# A helical minibinder against a Caenorhabditis NR LBD domain-containing protein

## The starting design and its interface

The starting design is a 71-residue minibinder whose two helices, joined by a short loop, lie against a largely helical surface of a Caenorhabditis NR LBD domain-containing protein.

Target sequence: MFAIPAPPVRKQLKPVISKEEYVGMKRKLRSFNNFKRHPRASRPELKVFLMAVELLYSTTDKFRQMPATQNNMDHIRGLIAKSNEFEDILIRVVLRGEKLDDVLKKNYPK

Starting binder sequence: MKKKKKKKKKKLKELIRFFRKREKIVSRIYSKIKKQIEGMGEETKEKLDNLLEIIYRLIIDFFDSVIEFLR

The predicted pose of the binder on its target:
Amino acid sequence: MFAIPAPPVRKQLKPVISKEEYVGMKRKLRSFNNFKRHPRASRPELKVFLMAVELLYSTTDKFRQMPATQNNMDHIRGLIAKSNEFEDILIRVVLRGEKLDDVLKKNYPK
Amino acid sequence: MKKKKKKKKKKLKELIRFFRKREKIVSRIYSKIKKQIEGMGEETKEKLDNLLEIIYRLIIDFFDSVIEFLR
Repeated sequence: MFAIPAPPVRKQLKPVISKEEYVGMKRKLRSFNNFKRHPRASRPELKVFLMAVELLYSTTDKFRQMPATQNNMDHIRGLIAKSNEFEDILIRVVLRGEKLDDVLKKNYPK
Repeated sequence: MKKKKKKKKKKLKELIRFFRKREKIVSRIYSKIKKQIEGMGEETKEKLDNLLEIIYRLIIDFFDSVIEFLR
């Protein structure tokens, strides 16, 4: 029973994302929209990373409307973790001018 | 157990429609990205292809899980 009206003795499940996380994600979406205007952000090889980050941030409002089941929380945490990983790659390549091949070899050695 | 518990919220119906629409968008984006990375170097394409598959599965599995729970 996923969403049993829980007895009080059981700790309430946290919201799918906390209010602090929601505010942070909205701030990041605003920064991400500006980030996409950088000339190096339009490269096709970066679309993998842009897709994840953009989809995560653009659906944040809906995350707050979802039932806070353990399965939903696990999925969203996985998406957040992967989006943070991809955002780091984007920052290195776009803002710091690192080569994508070098960043990928460092982050994903065989 | 009868499945009446998993589906009686009107906001949840709107949420199902939202995620079904997003699945279509994600599938279209996935196809475009796969085509766009075909022209890249072999090692880079392999890594990007793997990462694309990982994030695509995370998104689709998440949407499917939410839709199934809400249905």

The structures described here are computational models, and every effect on binding is a prediction drawn from them rather than a measurement.

Binder helix 1 runs from L15, F18 and F19, near target K62 and M66, down to I33 and Q36, near target K47. Helix 2 returns alongside it, placing binder L48, L51 and I55 on a patch that includes target F49 and F86, and binder F62 among target F63, M66, H75 and I76. Each trial introduces mutations into the parent, the best design so far, and is compared with it. Mutations always refer to the binder.

## The loop and the flanks of both helices

Trial 1 makes T44→S at the start of helix 2, where the threonine hydrogen-bonds to target D101. The variant ranks about the same, and the parent stays. Serine preserves the bond, so the threonine methyl group appears to add little.

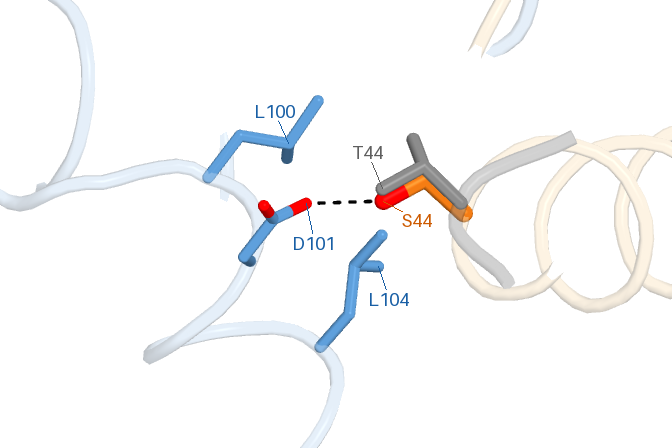
T44→S beside target L100, D101 and L104, with the old side chain in gray, the new one in orange and target residues in blue. In every panel, a dashed line is a polar contact in that particular model; the discussion ignores those that don't recur across predictions.

Trial 2 combines K47→A, L52→R and I54→T in helix 2, whose original side chains touch target L104, V48 and K82, respectively. Predicted binding is essentially unchanged, and the mutations are dropped. The binder adopts a different pose, in which A47 and T54 have no persistent contact while R52 reaches target F63, M66 and N72 and hydrogen-bonds to target T69. The new arrangement may simply offset what is lost.

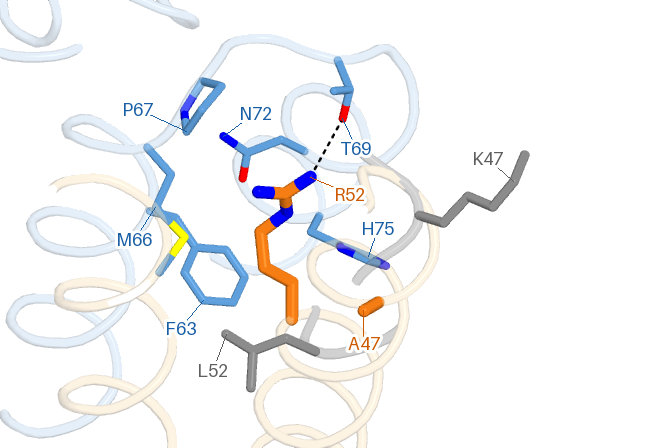
L52→R and K47→A with target F63, M66, T69 and N72, the old binder superimposed on the new pose.

Trial 3 pairs K8→E in helix 1 with G41→K in the loop, neither position having a stable target contact. The predicted effect is positive, and this variant becomes the parent. E8 still has no regular partner, and K41 only grazes target D101. Charge attraction to that aspartate could help, as could an acid within the lysine-rich start of helix 1, but the contacts do not settle it.

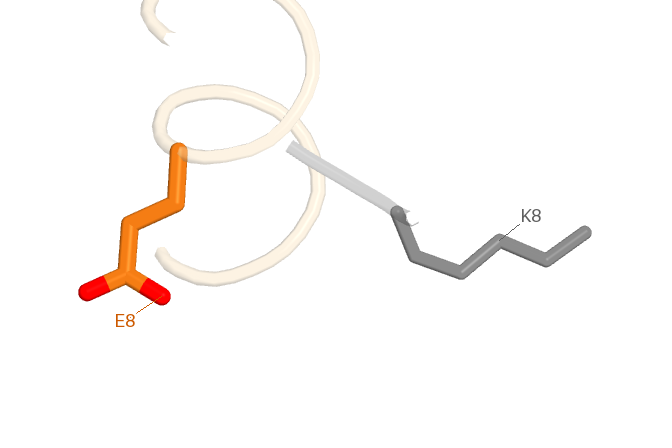
K8→E, with the old binder superimposed on the new pose and no target residue near enough to draw.

## The middle of helix 1 and the ends of helix 2

Trial 4 tests R22→Y, replacing a helix 1 arginine that hydrogen-bonds to target S58 and rests against target T59. The variant ranks worse and is discarded. It cannot be placed reliably on the target, so its contacts offer no explanation.

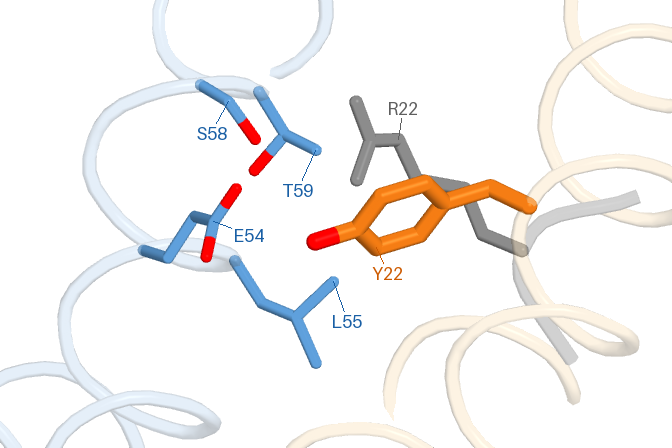
R22→Y near target E54, L55, S58 and T59, with the variant overlaid on the earlier pose.

Trial 5 repeats R22→Y together with T44→L, exchanging the residues that hydrogen-bond to target S58 and D101. This pair is predicted to boost binding greatly, and both mutations are carried forward. The pose shifts: binder Y22, F18 and F19 all meet target F63, while L44 lies against target E45 and L100. Since tyrosine alone ranks worse, the leucine probably helps establish a pose in which the ring is useful. Leucine is not tested alone, so its independent value is unknown.

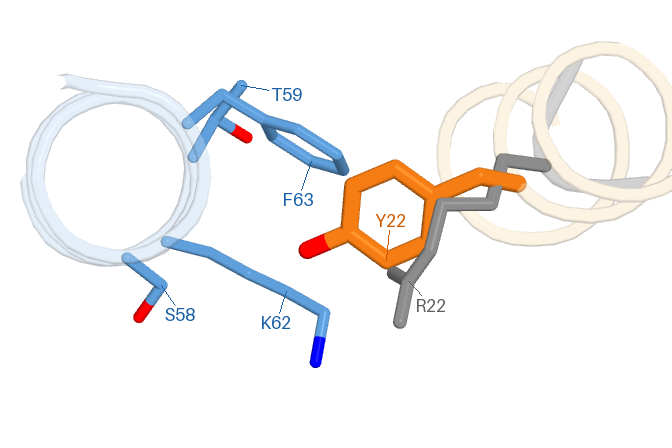
R22→Y among target S58, T59, K62 and F63, with the old binder superimposed on the new pose.

Trial 6 introduces F69→D near the end of helix 2, where the phenylalanine touches target T69. The ranking hardly moves, and the parent is retained. Aspartate stays against that threonine and adds a hydrogen bond to it, suggesting that this edge of the interface does not need an aromatic ring.

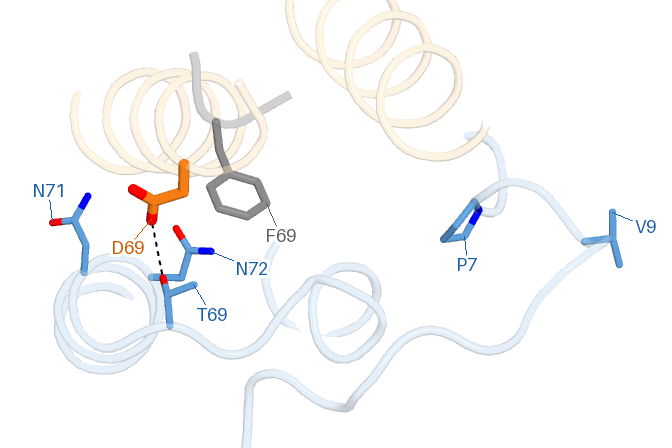
F69→D near target T69, N71 and N72.

Trial 7 makes V26→F in helix 1 and M40→K in the loop. The valine contacts target L55, and the methionine target E45 and V48. The result is expected to be a much weaker binder and is set aside. No dependable pose emerges. Crowding by the ring and a charge beside target V48 are both possible causes, and the trial cannot separate them.

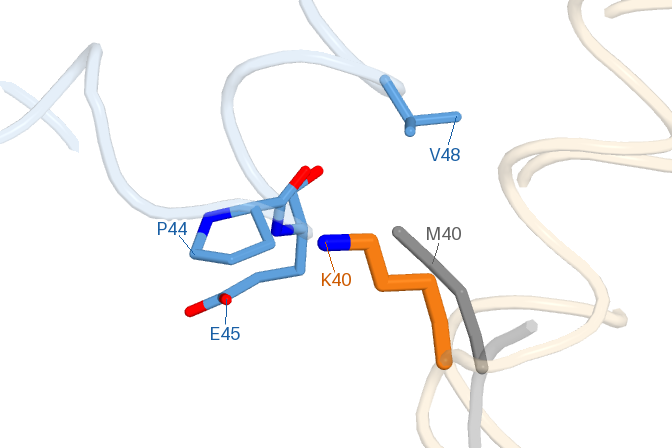
M40→K near target P44, E45 and V48, with the variant overlaid on the earlier pose.

Trial 8 returns to the phenylalanine beside target T69 with F69→S. The variant ranks better and replaces the parent. Serine sits against target P67 and hydrogen-bonds to target N72; elsewhere, binder E14 gains a salt bridge to target R10. Because aspartate brought no gain, polarity alone seems insufficient, and a small, uncharged hydroxyl group may fit this edge more comfortably.

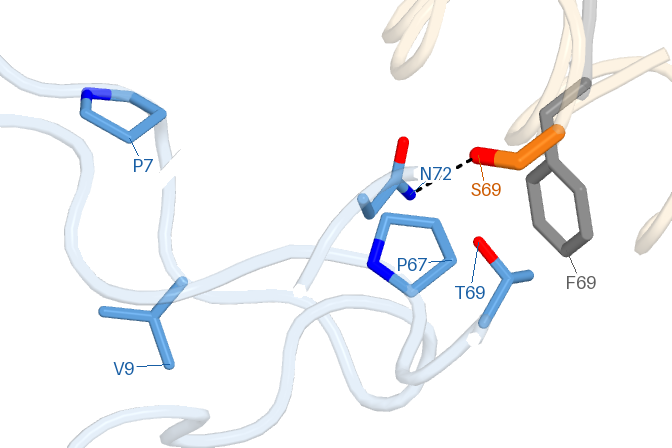
F69→S beside target P67, T69 and N72.

## The contact faces of the paired helices

Trial 9 couples Q36→V in helix 1 with L58→D in helix 2. In the parent, the glutamine touches target M51 and the leucine lies along target K82. The predicted effect is strongly negative, and neither mutation is kept. V36 meets target V48, but D58 only brushes target H75, L79 and K82, forming no salt bridge. The leucine may have been covering the nonpolar stem of the lysine, which a short acid does poorly, although this trial does not isolate it.

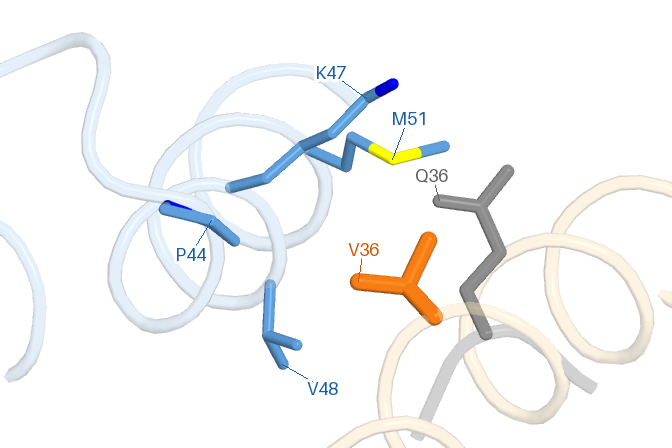
Q36→V among target P44, K47, V48 and M51.

Trial 10 makes L15→H, F18→L and V66→Q. Binder L15 touches target P8, R10, Q12 and L13, and binder F18 touches target P8. In helix 2, V66 contacts target M66 and bonds through its backbone to target N72. Together the mutations are predicted to diminish binding, so the parent stands. L18 and Q66 keep their partners, whereas H15 retains only target P8 and the salt bridge to target R10 disappears. Looser contact with the target's N-terminal segment is a plausible cause.

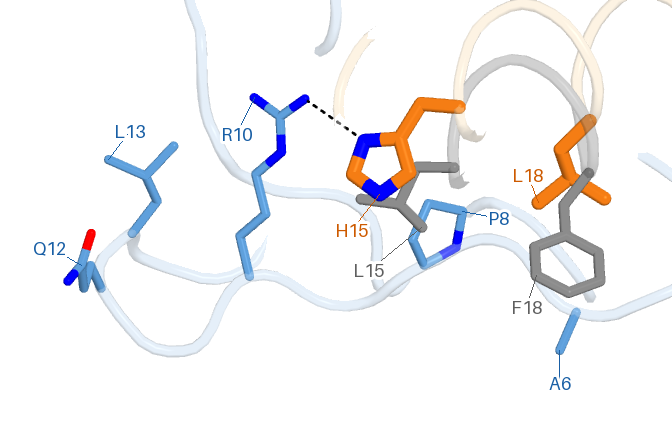
L15→H and F18→L beside target P8, R10, Q12 and L13.

Trial 11 combines I37→K and L51→F. The helix 1 isoleucine rests on target V48, and the helix 2 leucine nestles among target F49, F86, L104 and Y108. The variant ranks far worse and goes no further. Its placement on the target is uncertain. Either a charge on a nonpolar contact or extra bulk in an occupied pocket could be responsible.

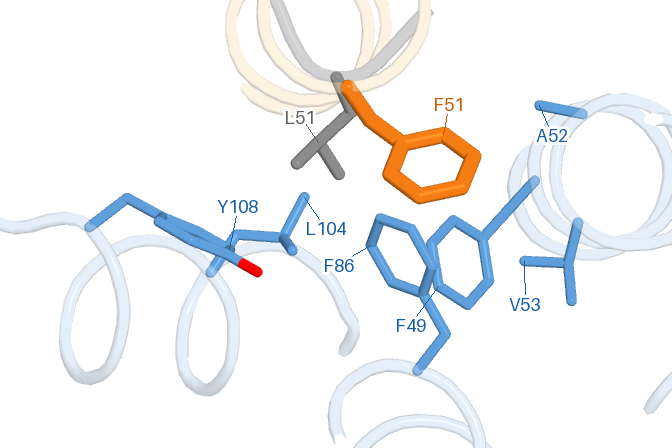
L51→F among target F49, F86, L104 and Y108, with the variant overlaid on the earlier pose.

Trial 12 introduces I33→E, at a residue touching target M51 and A52, and V66→T, at the contact with target M66 and N72. A much weaker binder is expected, and the parent is unchanged. T66 keeps the same partners, while E33 lies against target V48 and M51. Placing a carboxylate on this hydrophobic surface is the likelier cost, though the mutations are not tested separately.

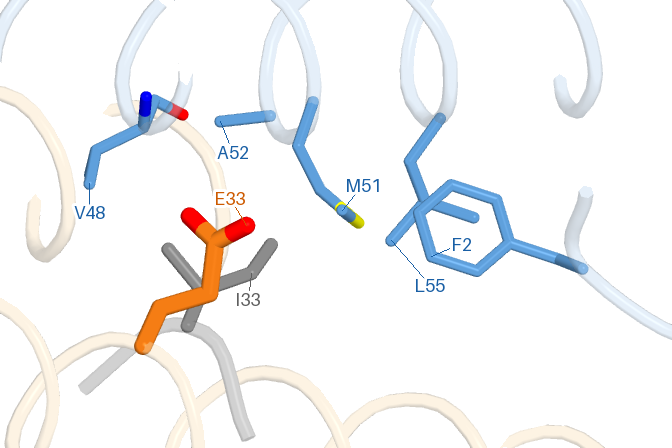
I33→E near target V48, M51, A52 and L55.

Trial 13 makes Y22→W, I25→Q and L44→T. Binder Y22 contacts target F63, I25 lightly touches target I4 and P5, and L44 meets target E45, L100 and D101. This combination ranks worse and is not adopted. W22 leaves target F63 for target I4, T59 and K62, and Q25 has no lasting contact. T44 hydrogen-bonds to target D101 but gives up the leucine's broader contact. Losses at positions 22 and 44 may both contribute, consistent with trial 5.

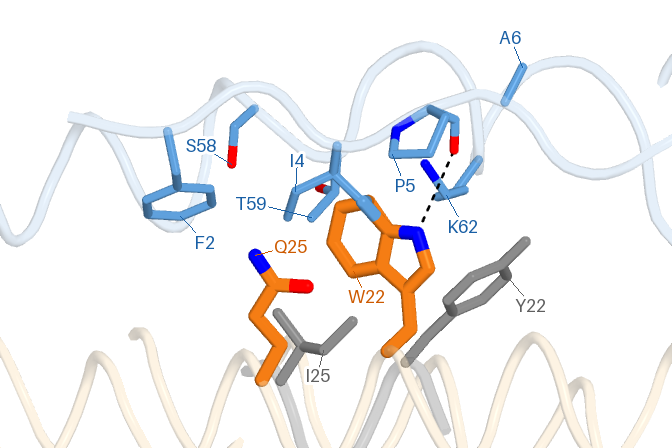
Y22→W and I25→Q near target I4, P5, T59 and K62.

Trial 14 pairs L58→Y with D61→L in helix 2, where the leucine contacts target K82 and the aspartate just reaches target H75. Predicted binding falls sharply, and both mutations are dropped. The model yields no trustworthy pose. Larger side chains might crowd the facing target helix, but there are no contacts to confirm this.

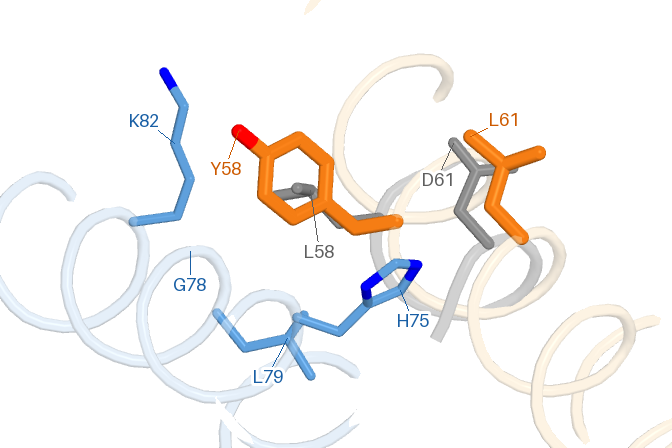
L58→Y and D61→L facing target H75, G78, L79 and K82.

## The loop, the hydrophobic center and its rim

Trial 15 tests M40→A, shortening a loop residue that touches target P44, E45 and V48. The predicted effect is neutral, so the parent remains. Alanine has no persistent target contact, which suggests that the methionine's contacts are dispensable.

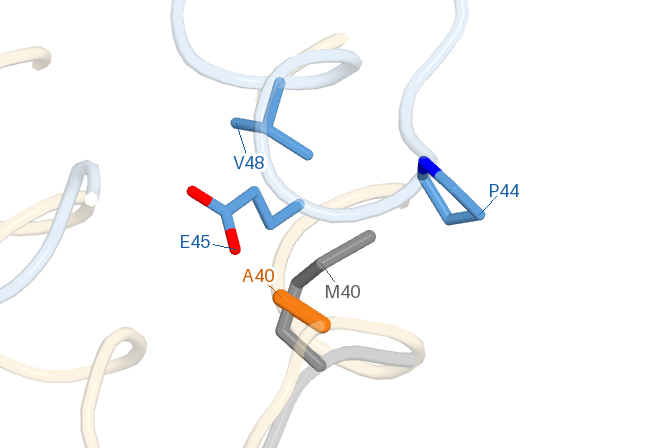
M40→A beside target P44, E45 and V48.

Trial 16 repeats M40→A with F19→I and I55→V. Binder F19 contacts target F63, and binder I55 contacts target A52, L56 and F86. The variant is expected to be a stronger binder and becomes the parent. I19 keeps target F63, V55 keeps target L56 and F86, and A40 touches target E45. Binder Y22 now hydrogen-bonds to target S58 and T59, including the latter's backbone, while the salt bridge to target R10 is lost. Smaller side chains may let the helices settle closer. As M40→A alone is neutral, the gain probably requires one or both of the other mutations.

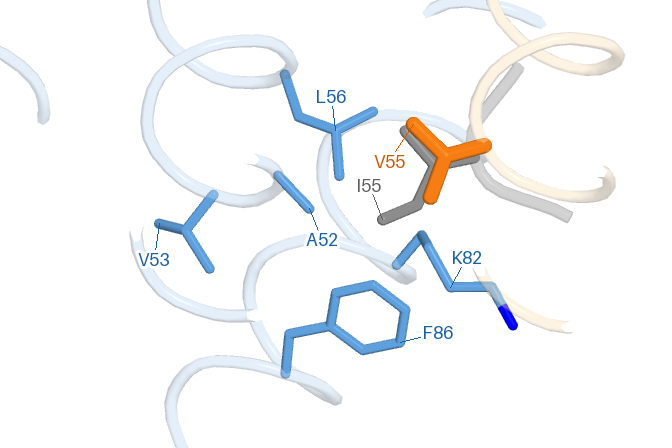
I55→V among target A52, L56, K82 and F86.

Trial 17 makes D61→A at the slight contact with target H75. The variant ranks level with the parent and is not retained. Alanine touches the histidine just as lightly, so the acid appears unnecessary. This turns some suspicion toward L58→Y in trial 14, although alanine says little about whether leucine fits at position 61.

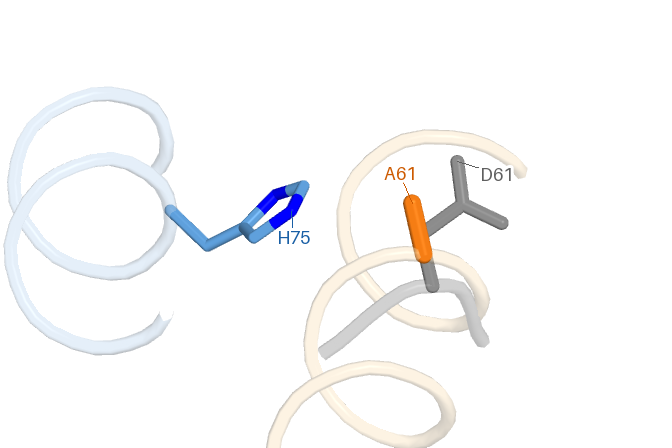
D61→A beside target H75.

Trial 18 combines I19→R, Y22→E and I37→V in helix 1. The isoleucines touch target F63 and V48, respectively, while the tyrosine bonds to target S58 and T59 and lies against target K62 and F63. These changes are predicted to diminish binding severely, and the parent is kept. The pose shifts, R19 has no stable partner, and V37 scarcely reaches target V48. E22 forms a salt bridge with target K62, but binder positions 18, 19 and 22 all lose target F63. The ion pair apparently cannot replace the lost hydrophobic contacts and hydrogen bonds.

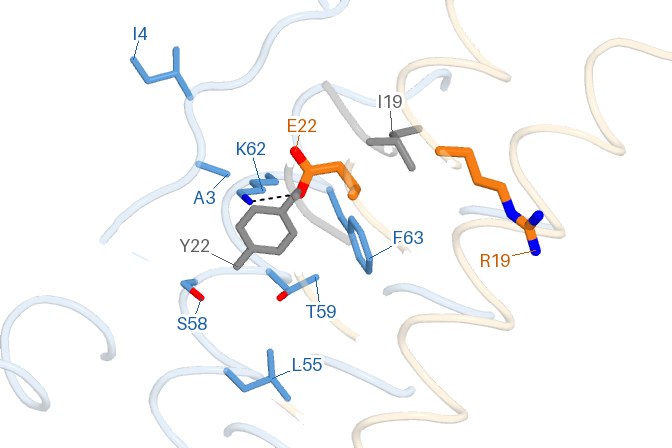
Y22→E and I19→R near target S58, T59, K62 and F63, with the old binder superimposed on the new pose.

Trial 19 tests Q36→V alone, with the glutamine now resting against target K47. There is no appreciable change in ranking, and the mutation is not kept. Valine contacts target P44, K47 and V48 without evident benefit. Its tolerance here points to L58→D as the main liability in trial 9, although the parents differ.

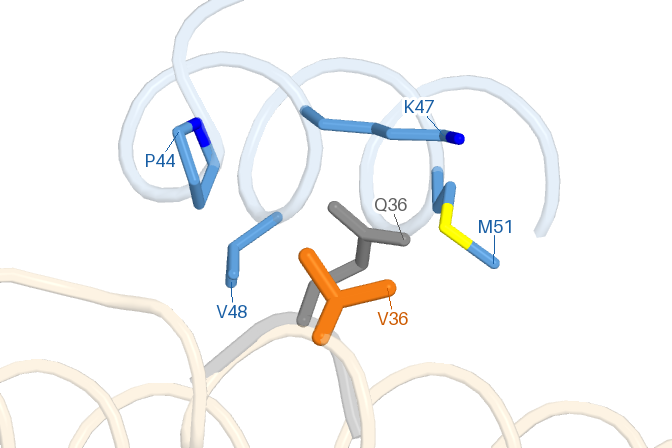
Q36→V beside target P44, K47, V48 and M51.

## What the target wants from a binder

The best design is that of trial 16, which ranks far better than the start and has a confidently predicted interface. It carries K8→E, F19→I, R22→Y, M40→A, G41→K, T44→L, I55→V and F69→S.

Final binder sequence: MKKKKKKEKKKLKELIRFIRKYEKIVSRIYSKIKKQIEGAKEELKEKLDNLLEIVYRLIIDFFDSVIESLR

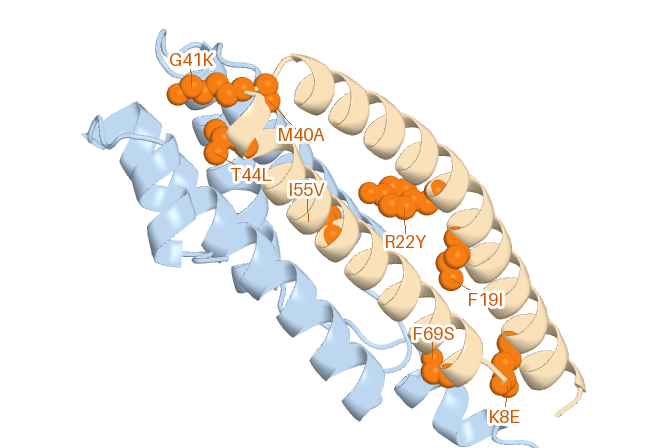
The final complex, with the target in pale blue, the binder in pale orange and side chains that differ from the start as orange spheres.

The predictions favor a continuous hydrophobic face of modestly sized side chains. On helix 1, binder V26, I29, I33 and I37 cover target L55, M51 and V48. On helix 2, binder L48, L51 and V55 cover the patch around target F49 and F86, and L58 lies along target K82. Target F63 gathers binder F18, I19, Y22, F62 and F63. Tyrosine at position 22 offers both a ring and hydrogen bonding, but is favored only in company with leucine at position 44.

At the edges, the models favor serine at binder position 69 near target N72, and accommodate lysine at position 41, which finally forms a salt bridge with target D101. Binder positions 36, 40 and 61 tolerate valine, alanine and alanine, respectively.

The predictions disfavor charges on the hydrophobic face, at binder positions 19, 22, 33, 37 and 58, and aromatic replacements at 26, 51 and 58. These warnings come from combined mutations, so each is provisional, but together they argue for preserving close nonpolar contact even where a nearby target lysine seems to invite a salt bridge.